The target is a cyclophilin TM1367-like domain-containing protein from Thermofilum sp.

Target sequence: MVSDFSMMKKFSATSNYRLKIKTPLGSLTVVLKGSWAPRNVRLILEKTPFTARGFKSTPDIYQMIVGFDLPRETIYRNAKQGDFLALPTLKAYGIVLNDVHLRYPAVLMGRIESPIQEVKRIIAHGAKVMFEVEPNA

Starting nanobody, numbered sequentially along the chain: QVQLVESGGGLVQAGGSLRLSCAASGSISSFKIMGWYRQAPGKQRELVATIERNGDTMYADSVKGRFTISRDNAKNTVYLQMNSLKPEDTAVYYCRHRNTVRLILSDYWGQGTQVTVSS

Predicted complex (target, then binder):
Amino acid sequence: MVSDFSMMKKFSATSNYRLKIKTPLGSLTVVLKGSWAPRNVRLILEKTPFTARGFKSTPDIYQMIVGFDLPRETIYRNAKQGDFLALPTLKAYGIVLNDVHLRYPAVLMGRIESPIQEVKRIIAHGAKVMFEVEPNA
Amino acid sequence: QVQLVESGGGLVQAGGSLRLSCAASGSISSFKIMGWYRQAPGKQRELVATIERNGDTMYADSVKGRFTISRDNAKNTVYLQMNSLKPEDTAVYYCRHRNTVRLILSDYWGQGTQVTVSS
């Protein structure tokens, strides 16, 4: 018998989902927008759960490096605080900490739902982080 | 359908050690990620440690250096070795398996095992 919390559910890449990113210091939430980035949202749904290594290589974007290729789709460059990005050139996902115009193509996948100050508190340079998509209700 | 059963909890003095086991009702060699979570009275369930299929691990800062997660595919079991236990580690510990195949999410939890650390 499965526990009270156990479940099975099918994902759809064009729907919206809540992504949890768990760090050693806490958890943050991103709302993924499937209609904004269907190829990248499909990939993240297929890959989760997985870990990434986060880096504060610039003050503007927390980059979370993965071991797989990310698809290119609609290009986005005028990043705003709170944006959640795919960064195919870097094989990474990114959380935008400060508004910035990117010199490389990115894909807007969604936005943080967690307050930016909480996000800044729990991310760390070199930290392993775990990605996990919650099912819709 | 997977069942997860935790064991190895109990009462231990501060500074002591316990080893938790999580036995699965099938092969764990294909599991993407397994993890241990804990819930203290009046608090939300929190991540303690994860282990991926490739052996990569992640730990909460509060347990890093004291706890070790491991897996034994032959025994279909995931372990949590807990050393240098503190009263703050007192909680119910849950094993979790989560997987996505062809966009179908499977998310399984065990029933939990109590760990109590006395001063």

Every structure and binding outcome here is a computed prediction, and nothing has been measured.

## Candidate 1

With threonine in place of Ile33 in CDR1 and asparagine in place of Asp107 in CDR3, the nanobody is predicted to associate far less readily than the starting design, our reference. Ile33 rests against the target's Pro49 and Met130, and Asp107 pairs backbones with its Met7. The variant has no reliable pose. A smaller, polar residue may suit that hydrophobic patch poorly, but either mutation could be responsible.

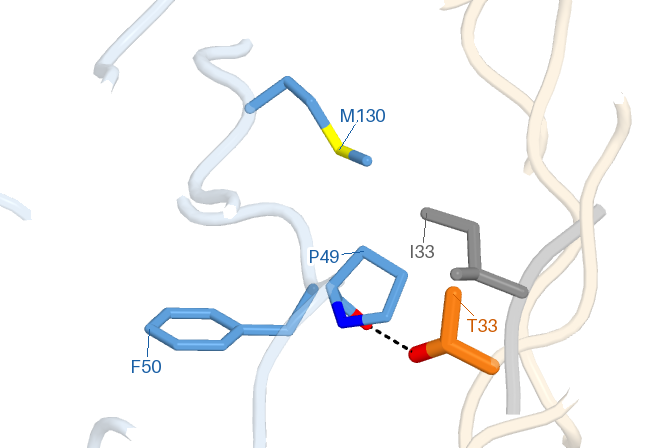
Threonine (orange) in place of Ile33 (gray), with target Pro49, Phe50 and Met130 in blue. These views use one predicted model apiece and draw its polar contacts as dashes; a bond that most other predictions lack is treated as absent in the text.

## Candidate 2

Isoleucine in place of Leu105, in CDR3, is expected to leave binding about unchanged. Both residues make a backbone hydrogen bond with target Lys9 and lie against its Phe11 and Pro135. Isoleucine also leans on Lys9, without evident benefit, so leucine stays.

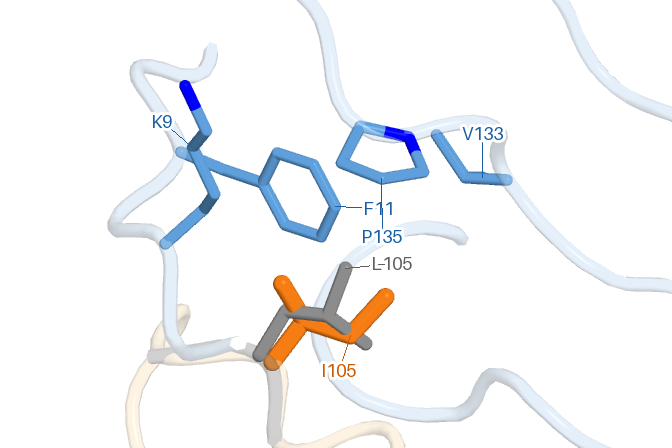
Isoleucine in place of Leu105, with target Lys9, Phe11, Val133 and Pro135.

## Candidate 3

The CDR3 variant with alanine in place of Leu103 and tyrosine in place of Ser106 looks like a far worse binder in the prediction. Leu103 nestles among target Phe11, Leu45 and Glu46, while Ser106 only grazes the target's Met7 and Met8. No dependable pose emerges. I suspect alanine is too short to replace leucine, though the bulky tyrosine may contribute.

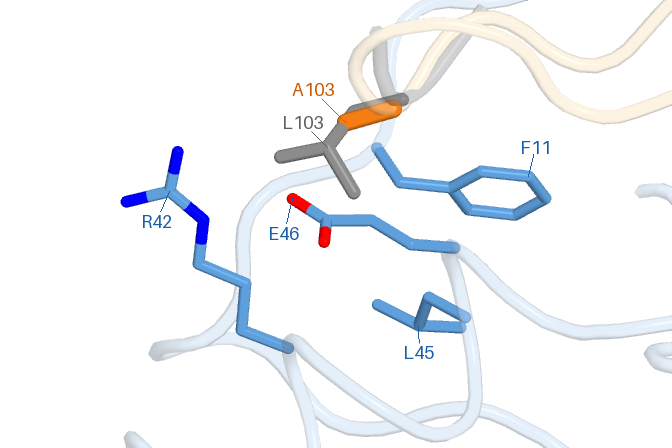
Alanine in place of Leu103, with target Phe11, Arg42, Leu45 and Glu46.

## Candidate 4

Arginine in place of Ser106, set against the reference, gives better predicted binding. Its long side chain lies against target Met8, which serine hardly reaches. Elsewhere, the binder's Glu52 and Asp56 gain salt bridges to target Lys128, so the benefit may be partly indirect. This becomes the reference.

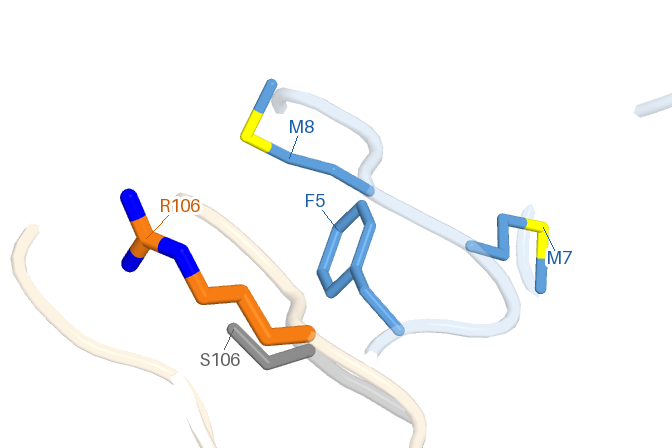
Arginine in place of Ser106, with target Phe5, Met7 and Met8.

## Candidate 5

With isoleucine in place of Leu105, now beside Arg106, the nanobody is predicted to associate less readily. The residue touches target Val133 but gives up Phe11, Pro135 and the backbone bond to Lys9. Since this mutation is neutral beside serine, the fit of a beta-branched side chain probably depends on its surroundings.

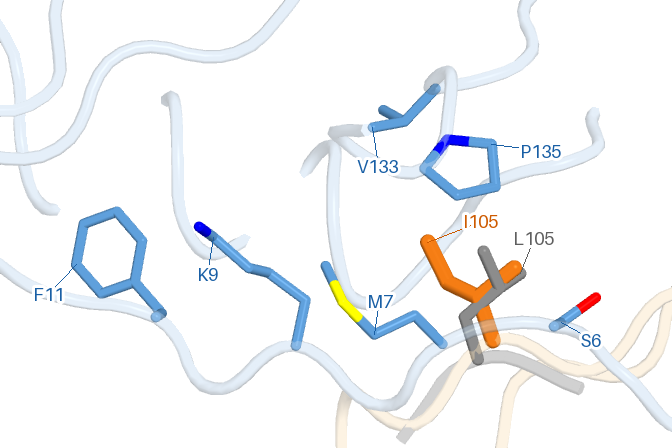
Isoleucine in place of Leu105, with target Lys9, Phe11, Val133 and Pro135.

## Candidate 6

Serine in place of Leu103 together with leucine in place of Ile104 is expected to weaken binding greatly. In the reference, Leu103 contacts target Phe11, Arg42, Leu45 and Glu46, and Ile104 meets target Met8. The variant cannot be placed with confidence. As with alanine, losing hydrophobic bulk at 103 is a plausible cause, but again it is not isolated.

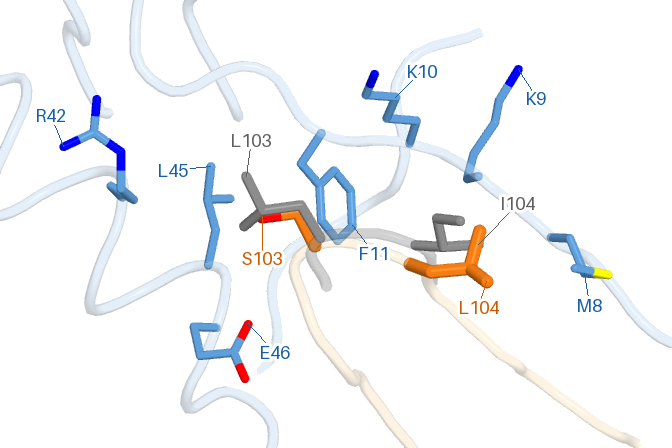
Serine in place of Leu103 and leucine in place of Ile104, with target Met8, Phe11 and Leu45.

## Candidate 7

The variant with tryptophan in place of Leu105 and methionine in place of Arg106 is modelled as a far worse binder. Tryptophan keeps target Pro135 but loses Phe11 and the backbone bond to Lys9, while methionine finds no stable contact. The salt bridges to target Lys128 also disappear. The indole may be too large, although removing arginine could matter too.

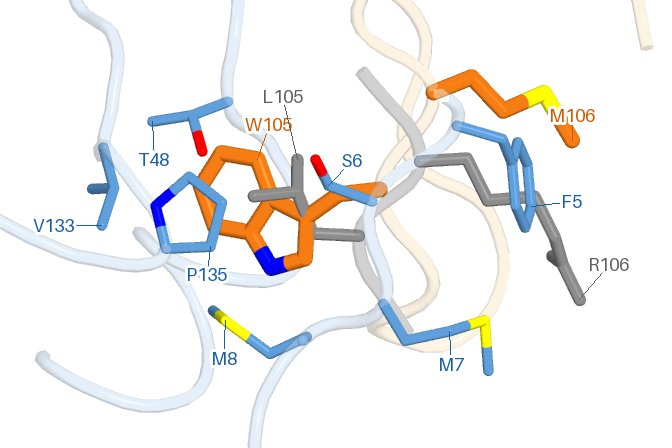
Tryptophan in place of Leu105 and methionine in place of Arg106, with target Met8, Val133 and Pro135.

## Candidate 8

Arginine in place of Ile104 and lysine in place of Tyr108, both in CDR3, give worse predicted binding than the reference. Lysine gains a hydrogen bond to target Ser6, but position 104 trades packing against target Met8 for a positive charge near target Lys10. That repulsion may outweigh the new bond.

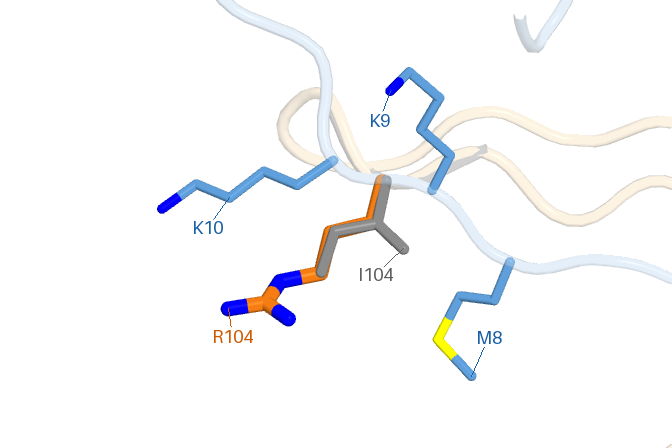
Arginine in place of Ile104, with target Met8, Lys9 and Lys10.

## Candidate 9

With phenylalanine in place of Tyr108, the nanobody is predicted to associate about as readily as the reference. Either ring only brushes the target near Ser6, so the hydroxyl seems to contribute little. Tyrosine stays.

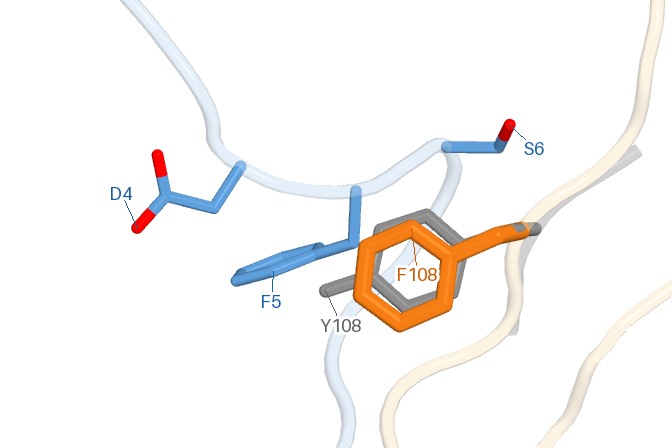
Phenylalanine in place of Tyr108, with target Asp4, Phe5 and Ser6.

## Candidate 10

Glutamate in place of Ile104 is expected to weaken binding. Despite its complementary charge, it forms no salt bridge with target Lys9 or Lys10, and it merely skims Met8. With either charge faring poorly here, I infer that hydrophobic contact with that methionine is what matters.

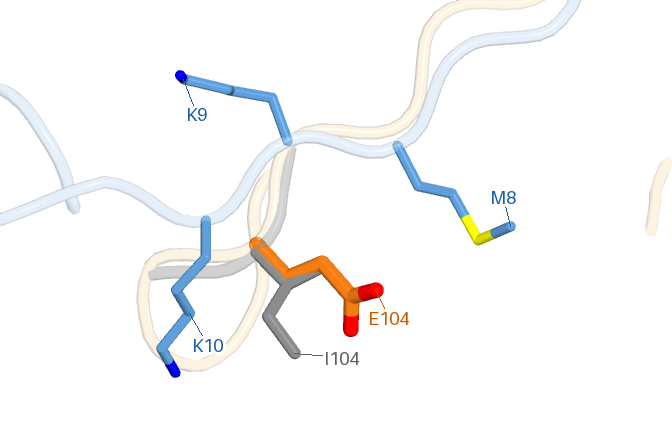
Glutamate in place of Ile104, with target Met8, Lys9 and Lys10.

## Candidate 11

The variant with tyrosine in place of Thr100, in CDR3, looks like a far worse binder in the prediction. Threonine sits against target Phe11 and hydrogen-bonds to the backbone of target Thr48. An aromatic ring may not fit that space, though there is no trustworthy pose to confirm it.

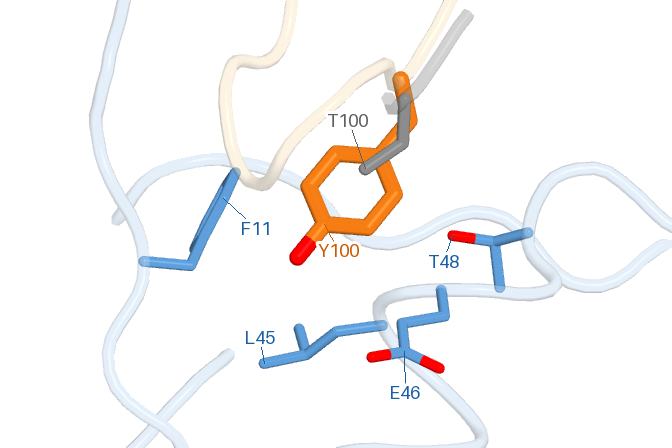
Tyrosine in place of Thr100, with target Phe11, Leu45, Glu46 and Thr48.

## Candidate 12

Glutamine in place of Arg98 and isoleucine in place of Leu105, both in CDR3, give better predicted binding than the reference. Glutamine forfeits the salt bridge to target Glu132 but keeps the contact with Pro49 and the hydrogen bond to the Val133 backbone. Isoleucine now preserves leucine's contacts and adds target Val133.

The binder's Tyr37 switches its hydrogen bond from target Lys22 to Glu132, and binder Arg96 no longer sits close to that lysine. Relief of crowded positive charge may help, but neither mutation is tested alone on this reference with such a gain. Both are carried forward.

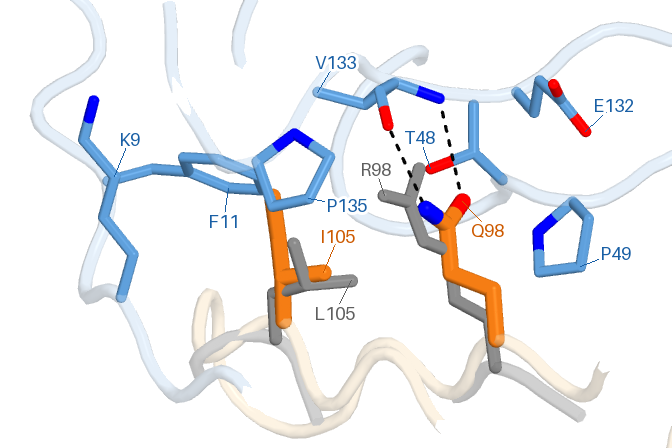
Glutamine in place of Arg98 and isoleucine in place of Leu105, with target Phe11, Pro49, Glu132 and Val133.

## Candidate 13

With arginine in place of Lys32 in CDR1 and lysine in place of Arg106, the nanobody is predicted to associate about as readily. Arg32 keeps hydrogen bonds to the target backbone at Lys47 and Thr48 and adds Glu46, while Lys106 lets go of target Met8. The effects may cancel or both be small. Neither mutation is kept.

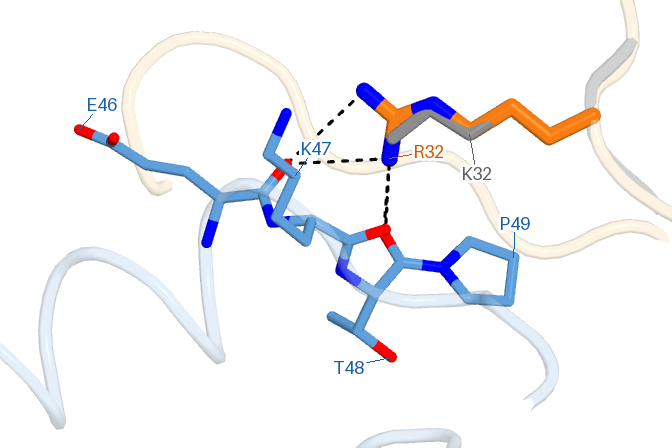
Arginine in place of Lys32, with target Glu46, Lys47, Thr48 and Pro49.

## Candidate 14

Asparagine in place of Asp107, this time alone, is expected to weaken binding. The residue still touches target Pro135 but loses its backbone pairing with Met7, and binder Thr100 loses a hydrogen bond to target Thr48. The side chains are nearly identical in shape, so altered polar interactions may be shifting the loop.

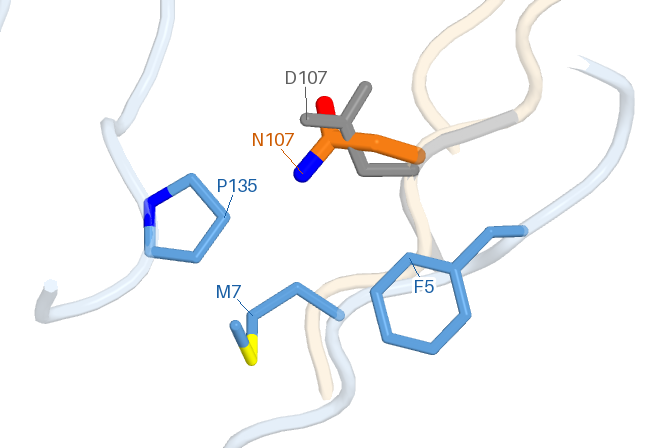
Asparagine in place of Asp107, with target Phe5, Met7 and Pro135.

## Candidate 15

The variant with leucine in place of Thr50 in CDR2 and valine in place of Asp107 is modelled as a better binder. Leucine settles against target Met130, which threonine scarcely touches. Valine, like asparagine, keeps target Pro135 and loses the Met7 backbone bond, so that bond alone cannot explain both outcomes. Better hydrophobic matching at either site is plausible. The pair enters the reference.

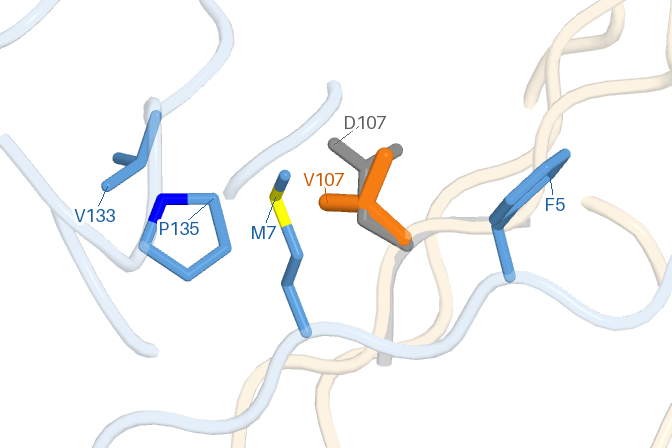
Valine in place of Asp107, with target Phe5, Met7, Val133 and Pro135.

## Candidate 16

Leucine in place of Ile105, restoring the starting residue, gives predicted binding roughly equivalent to the reference. On the target, its backbone partner shifts from Met8 to Lys9 and its side-chain partner from Val133 to Pro135. Binder Leu103 regains a backbone bond with target Phe11, while binder Arg96 and Gln98 lose hydrogen bonds. The arrangements seem comparable, and isoleucine stays.

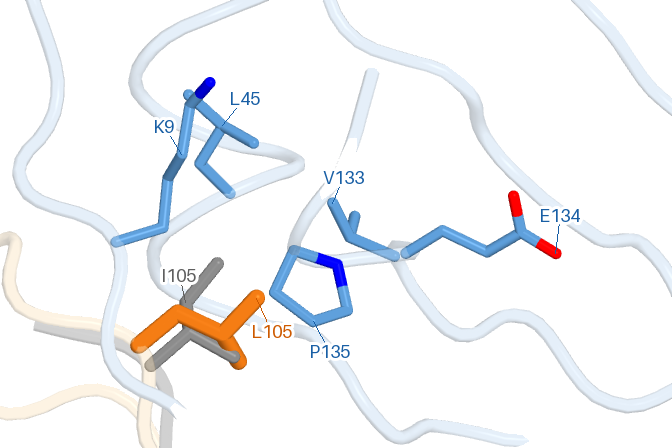
Leucine in place of Ile105, with target Lys9, Val133 and Pro135.

## Candidate 17

With leucine in place of Thr100 and asparagine in place of Val107, the nanobody is predicted to associate far less readily. Leucine touches target Thr48 without threonine's hydrogen bond to its backbone, and asparagine leaves target Pro135 to pair backbones with Asp4. Both mutations echo earlier setbacks, a larger residue at 100 and asparagine at 107, so either may be responsible.

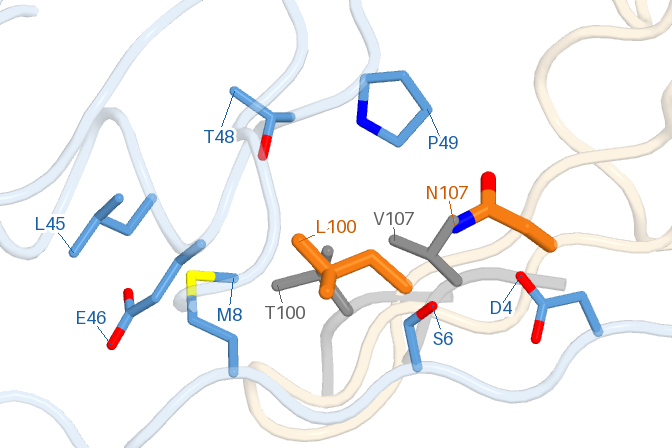
Leucine in place of Thr100 and asparagine in place of Val107, with target Asp4, Glu46 and Thr48.

## What the predictions favor

The best design is candidate 15, predicted to bind far better than the start, with a confidently modelled interface. It carries Leu50, Gln98, Ile105, Arg106 and Val107.

Final sequence: QVQLVESGGGLVQAGGSLRLSCAASGSISSFKIMGWYRQAPGKQRELVALIERNGDTMYADSVKGRFTISRDNAKNTVYLQMNSLKPEDTAVYYCRHQNTVRLIIRVYWGQGTQVTVSS

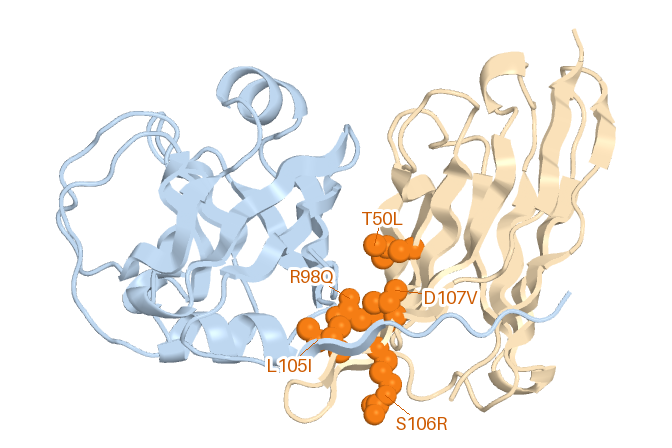
The final complex, with the target pale blue, the nanobody pale orange and the mutated side chains as orange spheres.

The predictions favor a largely aliphatic CDR3 running along the target's N-terminal strand. Binder Leu103 lies against target Phe11 and Leu45, Ile104 against Met8, and Val107 against Pro135, while either leucine or isoleucine serves at 105 in the final setting. Position 100 appears to need a small hydrogen-bonding side chain. Glutamine suits 98 alongside Ile105, and arginine is preferred to serine at 106, although it is not among the final contacts.

Outside CDR3, binder Ile33 and Leu50 provide hydrophobic cover for target Met130. The binder's Glu52 pairs with target Lys128, and its Met58 and Asp61 sit against target Pro24, though these positions are untested.

The predictions argue against charge at binder position 104, bulk at 100 and asparagine at 107. Less certainly, since the evidence comes from paired mutations, they also disfavor small residues at 103, threonine at 33 and tryptophan at 105.